The binder covers a patch of helices, loops and strands on a plasmid stabilization system protein from Eubacterium, where aromatic and aliphatic side chains lie among charged ones.

Target sequence: MKSYEVIVTDAARKDIERIWRYITTELFEPDAAKTFKKRLMSEILKLGQMPARHSIYRKEPWAARGIRFFKTGHFLTFFIILESEQQVYVLRTVYEKRNLEDIWN

Starting design, an 89-residue minibinder: MSEERKEEILKDIRKAMYEVDQAIQEYKNGEISKDEAAIEIKAAVFKVLKKYGASKEQIKRVLKRLAKDFAKGDLNLKKMYKKIFEILQ

Here is the predicted structure of the unmutated complex.
């Protein structure tokens, strides 16, 4: 079974911090924010094993670029597999109901 | 308030209530945790209140009431719909 190096980009790290701050300070849910962050980081670490188990995001141009995703609650985490380098890059984490076109341009 | 603005507000409140109901059903079905549902419920209502200029204090008050009612299994979507509209008109 291949093991992949999981690399969290600066953009993804900032996304996660922004989401944590939003849940804590704007939604007044500090316990839920802690639970979300713990679950999200666990799922990110699991990308080191069989990352291709997660579906390619079906909308273009993301599908053509091989961008995959998983859900944590209603937050989507986007990543790409660099198979030749055995690396996974975590690109972004966003709220599912947000306009996703704004994220990639 | 113009009729066009009123219709826009009411449409967005209805969308938020649909999202709240969906989050409650996902929780009852075991698809998401109680914490995840609380996030979704509050996010749906926060978005409409913020879009139409509710104050930080109005938002905090409504979201606290939402959390209390959800925790007790006592959340009434019609009452919440009316409360949101009262704040925004």
């Amino acid at each position: 079974m291949k093991s992949y190096e999981v690399i969290v980009t600066d953009a993804a790290r900032k996304d996660i911090e922004r989401i944590w701050r939003y849940i804590t300070t704007e939604l007044f849910e500090p316990d839920a924010a802690k639970t979300f962050k713990k679950r999200l980081m666990s799922e990110i670490l699991k990308l080191g094993q069989m990352p291709a188990r997660h579906s390619i995001y079906r909308k273009e141009p993301w599908a053509a670029r091989g961008i995959r995703f998983f859900k944590t609650g209603h937050f989507l985490t986007f990543f790409i597999i660099l198979e030749s380098e055995q690396q996974v890059y975590v690109l972004r984490t966003v709220y599912e109901k947000r306009n996703l076109e704004d994220i990639w341009n | 308030m113009s009729e066009e603005r009123k219709e826009e507000i009411l449409k967005d409140i209805r969308k938020a209530m649909y999202e709240v109901d969906q989050a409650i059903q996902e929780y009852k079905n075991g698809e998401i945790s109680k914490d995840e549902a609380a996030i979704e419920i509050k996010a749906a209502v926060f978005k409409v209140l913020k879009k139409y200029g509710a104050s930080k204090e109005q938002i905090k008050r409504v979201l606290k009431r939402l959390a209390k009612d959800f925790a007790k299994g006592d959340l009434n979507l019609k009452k919440m719909y009316k409360k949101i509209f009262e704040i925004l008109q």

All structures and outcomes here are computed predictions, not laboratory measurements. Each trial edits the parent, meaning the best design so far. At the start, the binder's second helix makes most of the contacts, with help from the first and third.

## Trial 1

True or false: D35T with K42I weakens predicted binding? True, and greatly. In the parent, binder D35 hydrogen-bonds to target T35, while binder K42 bonds to the backbone of target L27 and F28 and pairs with E29. Isoleucine cannot make those polar links, but the variant has no reliable placement, and neither edit can be singled out.

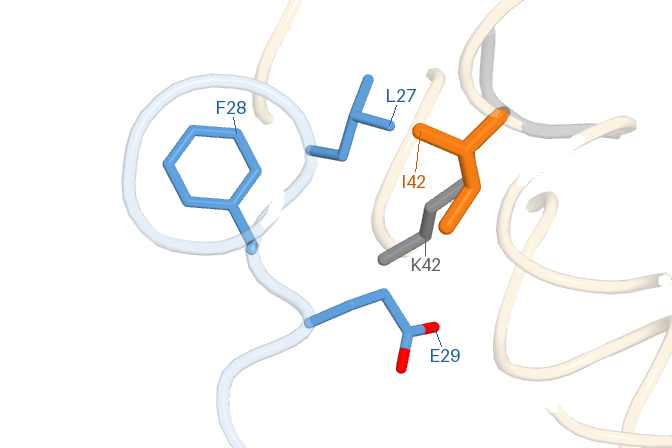
K42I overlaid on the parent's pose near target L27, F28 and E29, with the old side chain gray, the new one orange and target residues blue. The close-ups each come from a single predicted structure, whose polar contacts are dashed; the text follows the consensus of the predictions, so the two can differ.

## Trial 2

Could you tell me how binding shifts, if at all, with I39E and K60R? The prediction drops sharply, and the binder's position becomes uncertain. Binder I39 rests against target I23 and A32, and binder K60 against target F28. A charge in I39's nonpolar niche is the likelier culprit.

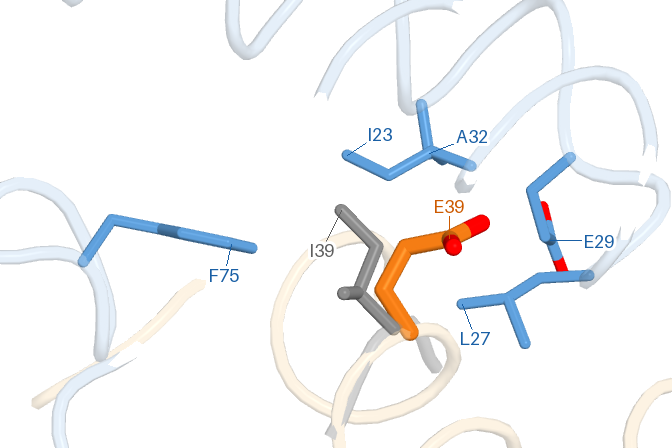
I39E overlaid on the parent's pose near target I23, A32 and F75.

## Trial 3

Any binding benefit from A38K with A44P? Yes, a predicted benefit, and this becomes the parent. On the second helix, K38 lies against target E29, which alanine only grazed, and its positive charge may suit that acidic neighbor. Position 44 makes no lasting contact either way. Other contacts shift too, so the credit stays shared.

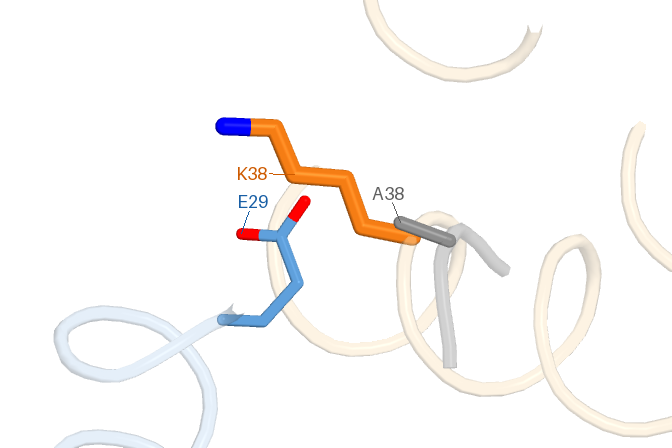
A38K beside target E29.

## Trial 4

Which way does binding move with D35P and A43I? Neither way, in the prediction, so the parent stays. Proline keeps contact with target A32 and T35 but loses the hydrogen bond. Isoleucine meets target Y22, F75 and Y95, where alanine hardly reached. A loss and a gain may cancel.

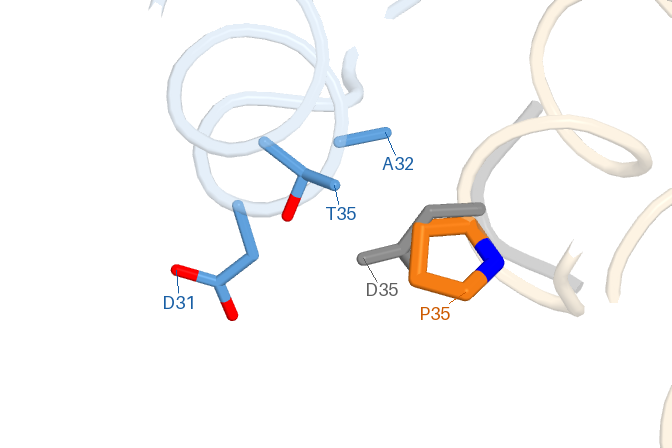
D35P beside target D31, A32 and T35.

## Trial 5

Might E40T with K42H make this a weaker binder? Yes, far weaker as modelled, with no dependable docking. The parent's E40 bonds to the backbone of target H74, and its K42 to target L27 and E29. Both replacements are shorter and largely uncharged, so they may be unable to keep these links.

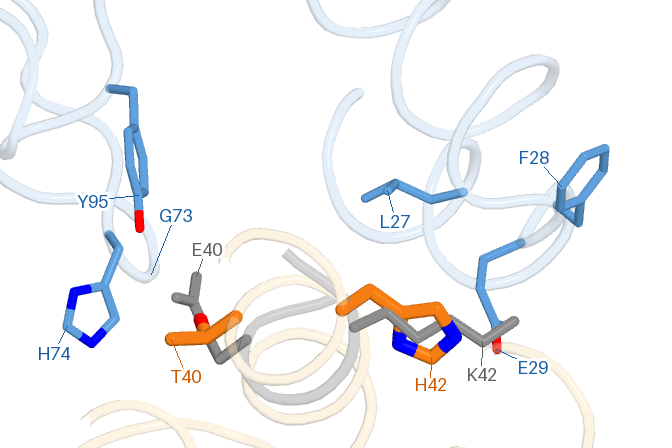
K42H and E40T near target L27, E29, H74 and Y95.

## Trial 6

True or false: A43V with F46I weakens predicted binding? False; it barely shifts, and the parent stays. Valine gains contact with target Y95. Isoleucine keeps the phenylalanine's contacts with target E26 and L27 but loses Y22, while binder K50 pairs with target E26. The trade seems even.

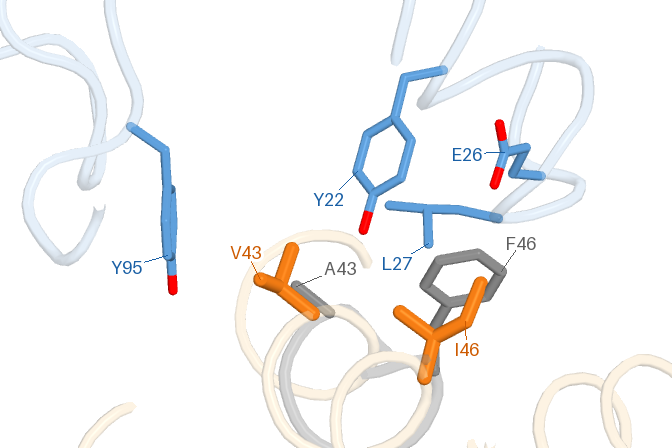
F46I and A43V near target Y22, E26, L27 and Y95.

## Trial 7

Can you say how binding shifts with D35E and E40K? It shifts downward in the prediction. The longer acid at binder position 35 loses the hydrogen bond to target T35 and approaches the like charge of target E29. K40 still touches target H74 but no longer bonds to its backbone. Either could hurt.

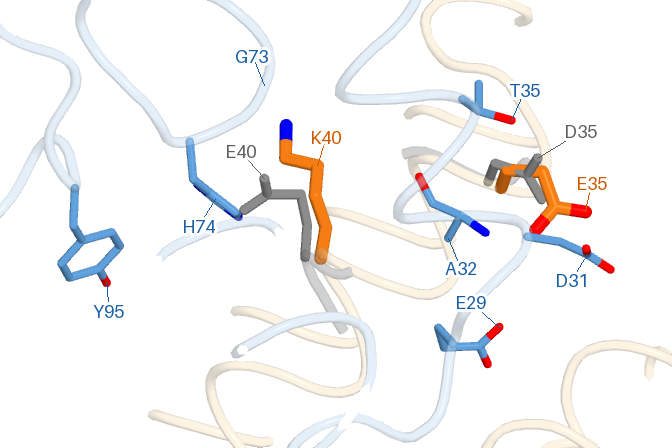
D35E and E40K near target E29, T35 and H74.

## Trial 8

Any binding benefit from E36K? None; it is a large predicted liability, leaving no credible complex. Binder E36 forms a salt bridge with target R39, so lysine probably turns attraction into repulsion.

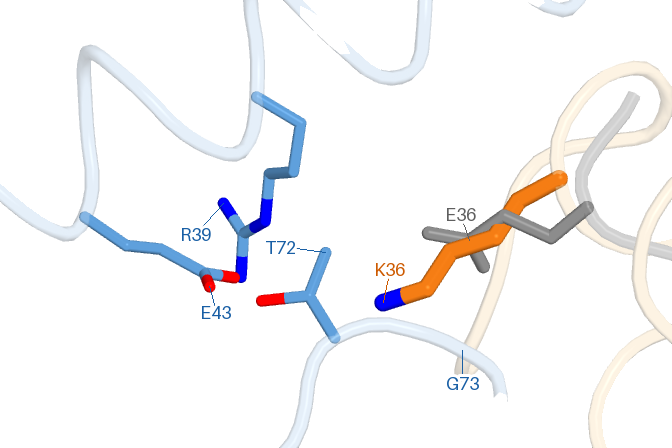
E36K near target R39, E43 and G73.

## Trial 9

In which direction does K64L move binding? No real change is predicted, and the edit is dropped. This third-helix lysine has no persistent target contact, and leucine only brushes target F28, apparently too lightly to matter.

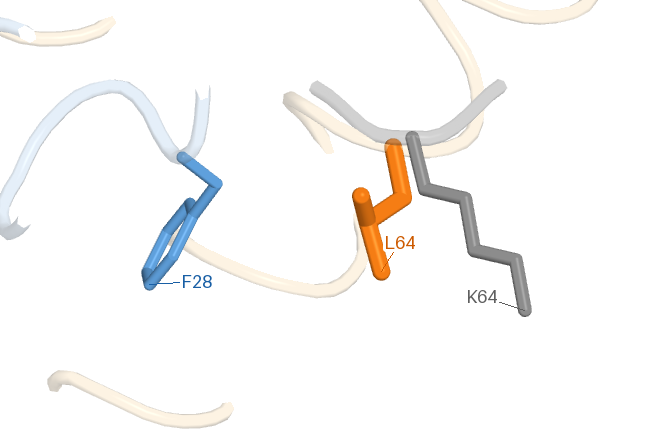
K64L near target F28.

## Trial 10

I wonder, does E36R with A43R make a weaker binder? Yes, a much weaker one by prediction. R43 gains contact with target H74 and a hydrogen bond to Y95, but binder E40 loses its backbone bond. R36 replaces the salt bridge with a like charge beside target R39, echoing trial 8.

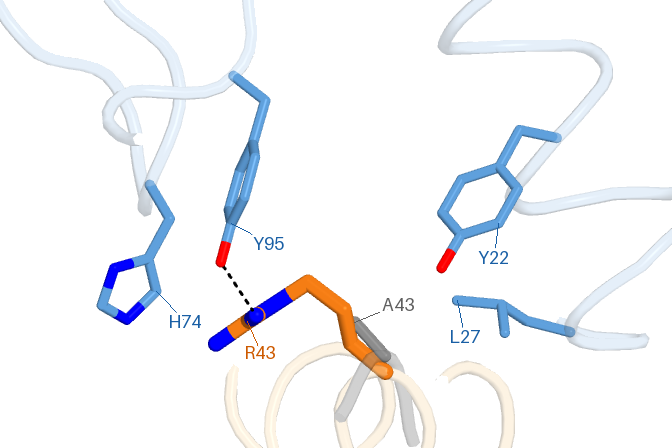
A43R near target Y22, L27, H74 and Y95.

## Trial 11

True or false: K38Q with K47D weakens predicted binding? True, it weakens. Glutamine still meets target E29 but lacks lysine's complementary charge. Binder K47 has no stable contact, and aspartate there just skims target Y22 and Y95, rings that offer an acid little. The contacts don't settle which edit matters.

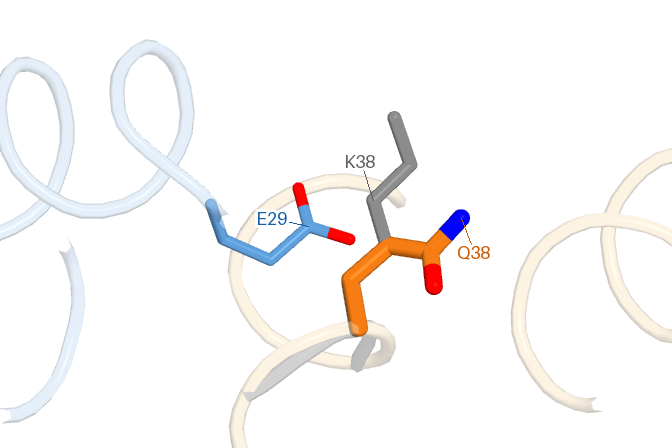
K38Q beside target E29.

## Trial 12

How does binding shift, if at all, with E19K and K42M? The computed shift is downward. On the first helix, position 19 loses its salt bridge to target K97. Methionine keeps contact with target L27 but gives up lysine's backbone bond and its pairing with target E29. Nonpolar contact seems a poor substitute.

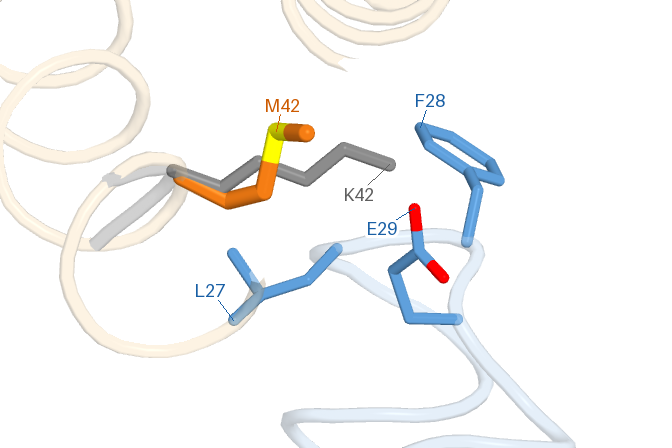
K42M near target L27, F28 and E29.

## Trial 13

Any binding benefit from A43M with A67M? None; the pair is a predicted liability. M43 reaches target Y22, L27, F75 and Y95, far more than alanine does, while third-helix position 67 grazes target E29 before and after. The contacts don't explain the decline.

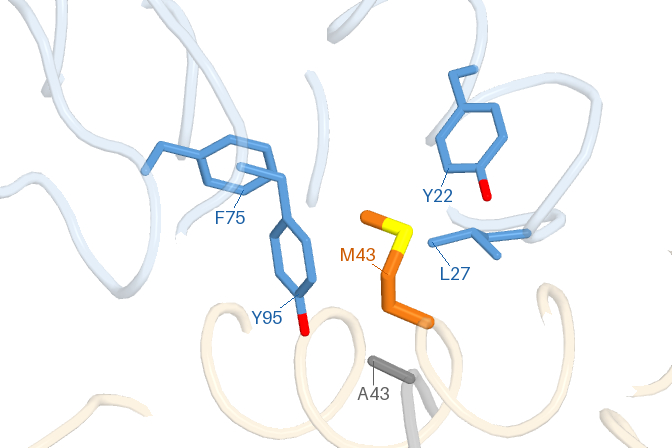
A43M among target Y22, L27, F75 and Y95.

## Trial 14

Which direction does binding take with K47N? Predicted binding holds level, so the parent stays. Asparagine adds a hydrogen bond to target Y95 that lysine lacks, but such a bond may merely replace one to water.

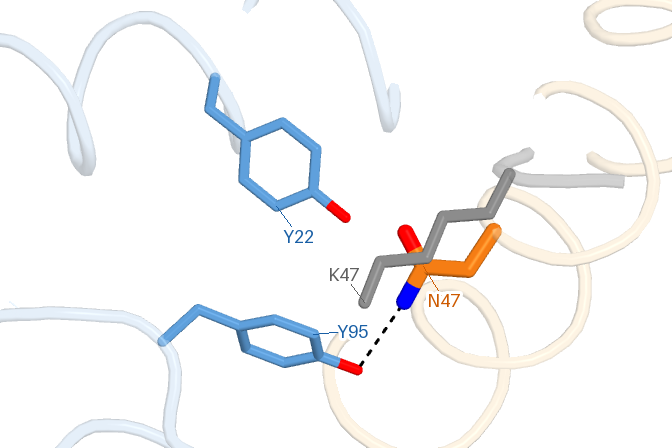
K47N near target Y22 and Y95.

## Trial 15

Could you tell me whether K42Y makes a weaker binder? Yes, far weaker as computed. Tyrosine touches target L27 and E29 and hydrogen-bonds to E29, and binder K38 takes over the salt bridge. Yet the bond to target L27's backbone is gone, suggesting that this site needs lysine's charged tip in just that place.

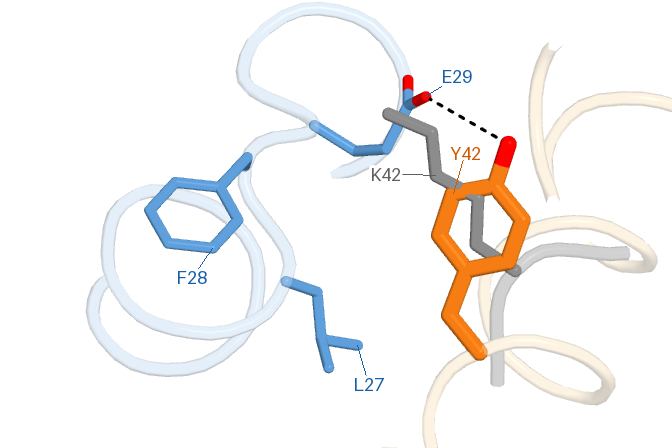
K42Y near target L27, F28 and E29.

## Trial 16

True or false: A43I with K47L weakens predicted binding? False, it strengthens, and this becomes the parent. I43 fills out alanine's faint contacts with target Y22 and Y95. L47, unlike the lysine, settles against target R98, L100 and I103, plausibly extending the nonpolar interface. Binder E19 and E40 also gain salt bridges to target R98 and K97, respectively, though E40 loses its backbone bond. Neither edit is tested alone.

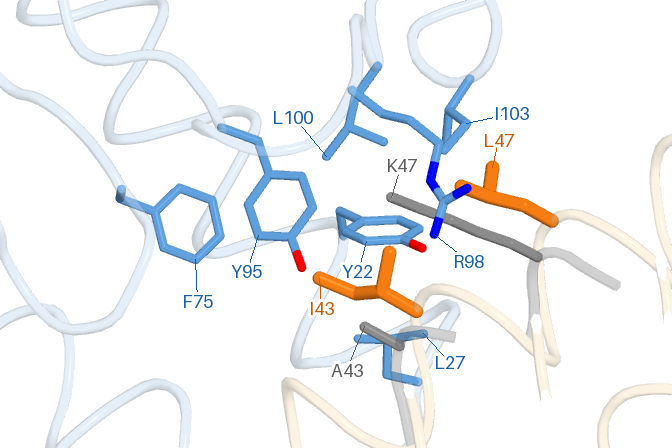
A43I and K47L near target Y22, Y95, R98, L100 and I103.

## Trial 17

Would you tell me how binding shifts with E40A and Y81F? It doesn't shift appreciably in the prediction, and the parent stays. Alanine keeps contact with target H74 but loses the bonds to Y95 and K97. Binder I43 picks up target L27 and F75, perhaps compensating. Position 81, on the fourth helix, stays out of the interface.

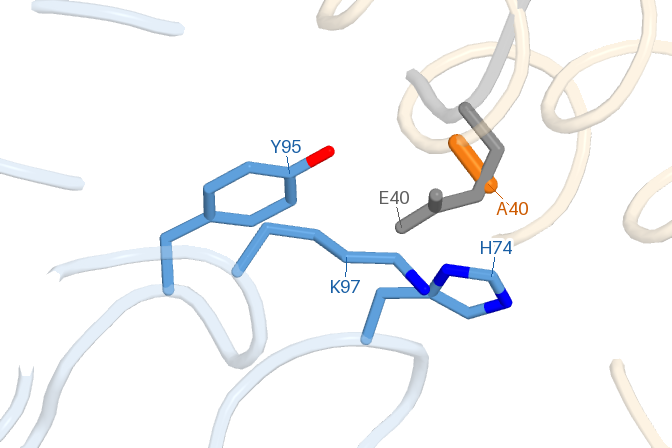
E40A near target H74, Y95 and K97.

## Trial 18

Any binding benefit from D35S? Yes, a predicted benefit, making this the parent. Serine loses the hydrogen bond to target T35 and only brushes A32 and T35, while binder E36 regains contact with target G73. The contacts explain little, though removing an acid near target E29 and D31 may help.

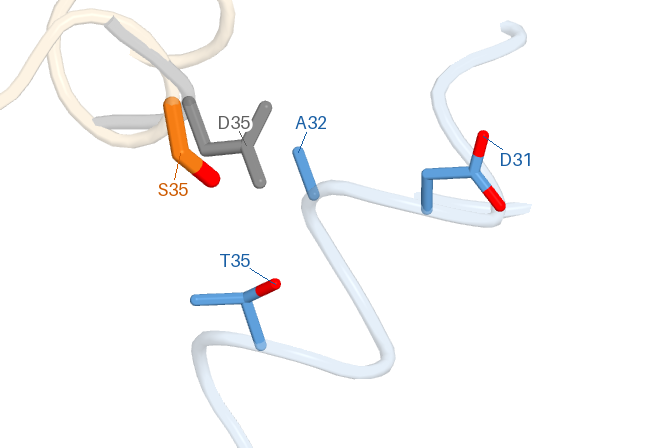
D35S beside target D31, A32 and T35.

## Trial 19

Which way does E36M move binding? Neither way, as modelled, so it is not kept. Methionine gives up the salt bridge to target R39 but lies against target F36, T72, G73 and F75. Nonpolar contact apparently offsets the loss, so the earlier setbacks here probably reflect added positive charge more than the missing bridge.

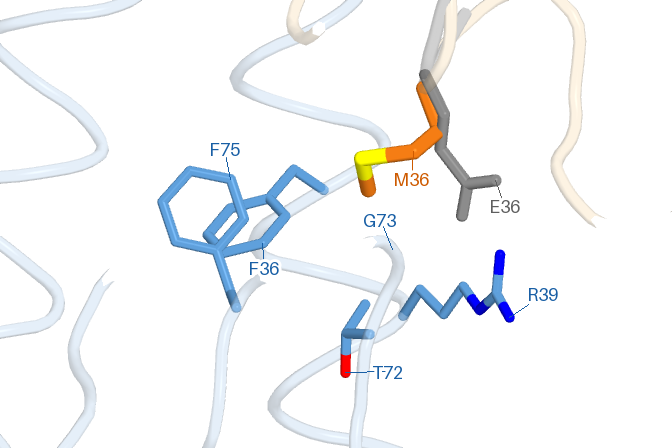
E36M near target F36, R39, T72, G73 and F75.

## What this target wants

The best design comes from trial 18 and carries D35S, A38K, A43I, A44P and K47L. It is predicted to bind far better than the start, with a confidently modelled interface.

Final sequence: MSEERKEEILKDIRKAMYEVDQAIQEYKNGEISKSEAKIEIKIPVFLVLKKYGASKEQIKRVLKRLAKDFAKGDLNLKKMYKKIFEILQ

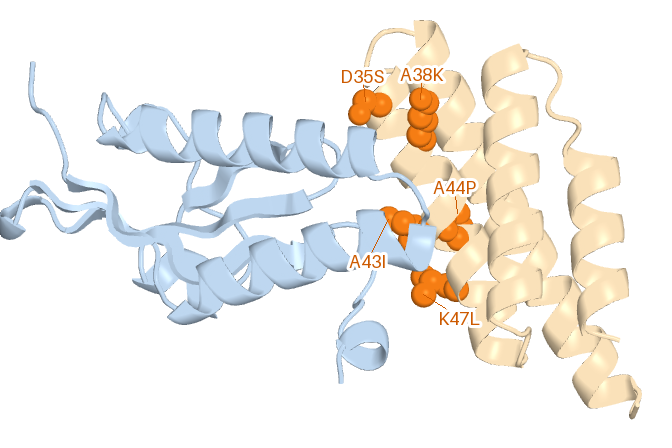
The final complex, with the target pale blue, the binder pale orange and side chains that differ from the start as orange spheres.

The predictions favor a nonpolar face on the binder's second helix: I39 against target I23 and A32, I43 against Y22 and Y95, F46 against Y22 and L27, and L47 against L100 and I103. On the third helix, binder K60 and L63 cover target F28.

Around that face, they favor lysine at binder position 42, bonding to target L27's backbone and E29; every variant replacing it fares worse. Lysine at 38 and small, neutral serine at 35 suit the same acidic edge, though only the serine is tested alone. Binder position 36 takes glutamate or methionine. Binder E19 and E40 pair with target R98 and K97, although E40 appears dispensable in the later design.

The predictions argue against positive charge at binder position 36 and, less certainly because the edits come in pairs, against acids at 39 or 47, glutamate at 35, and lysine at 19 or 40. Extra contacts alone do not ensure better predicted binding.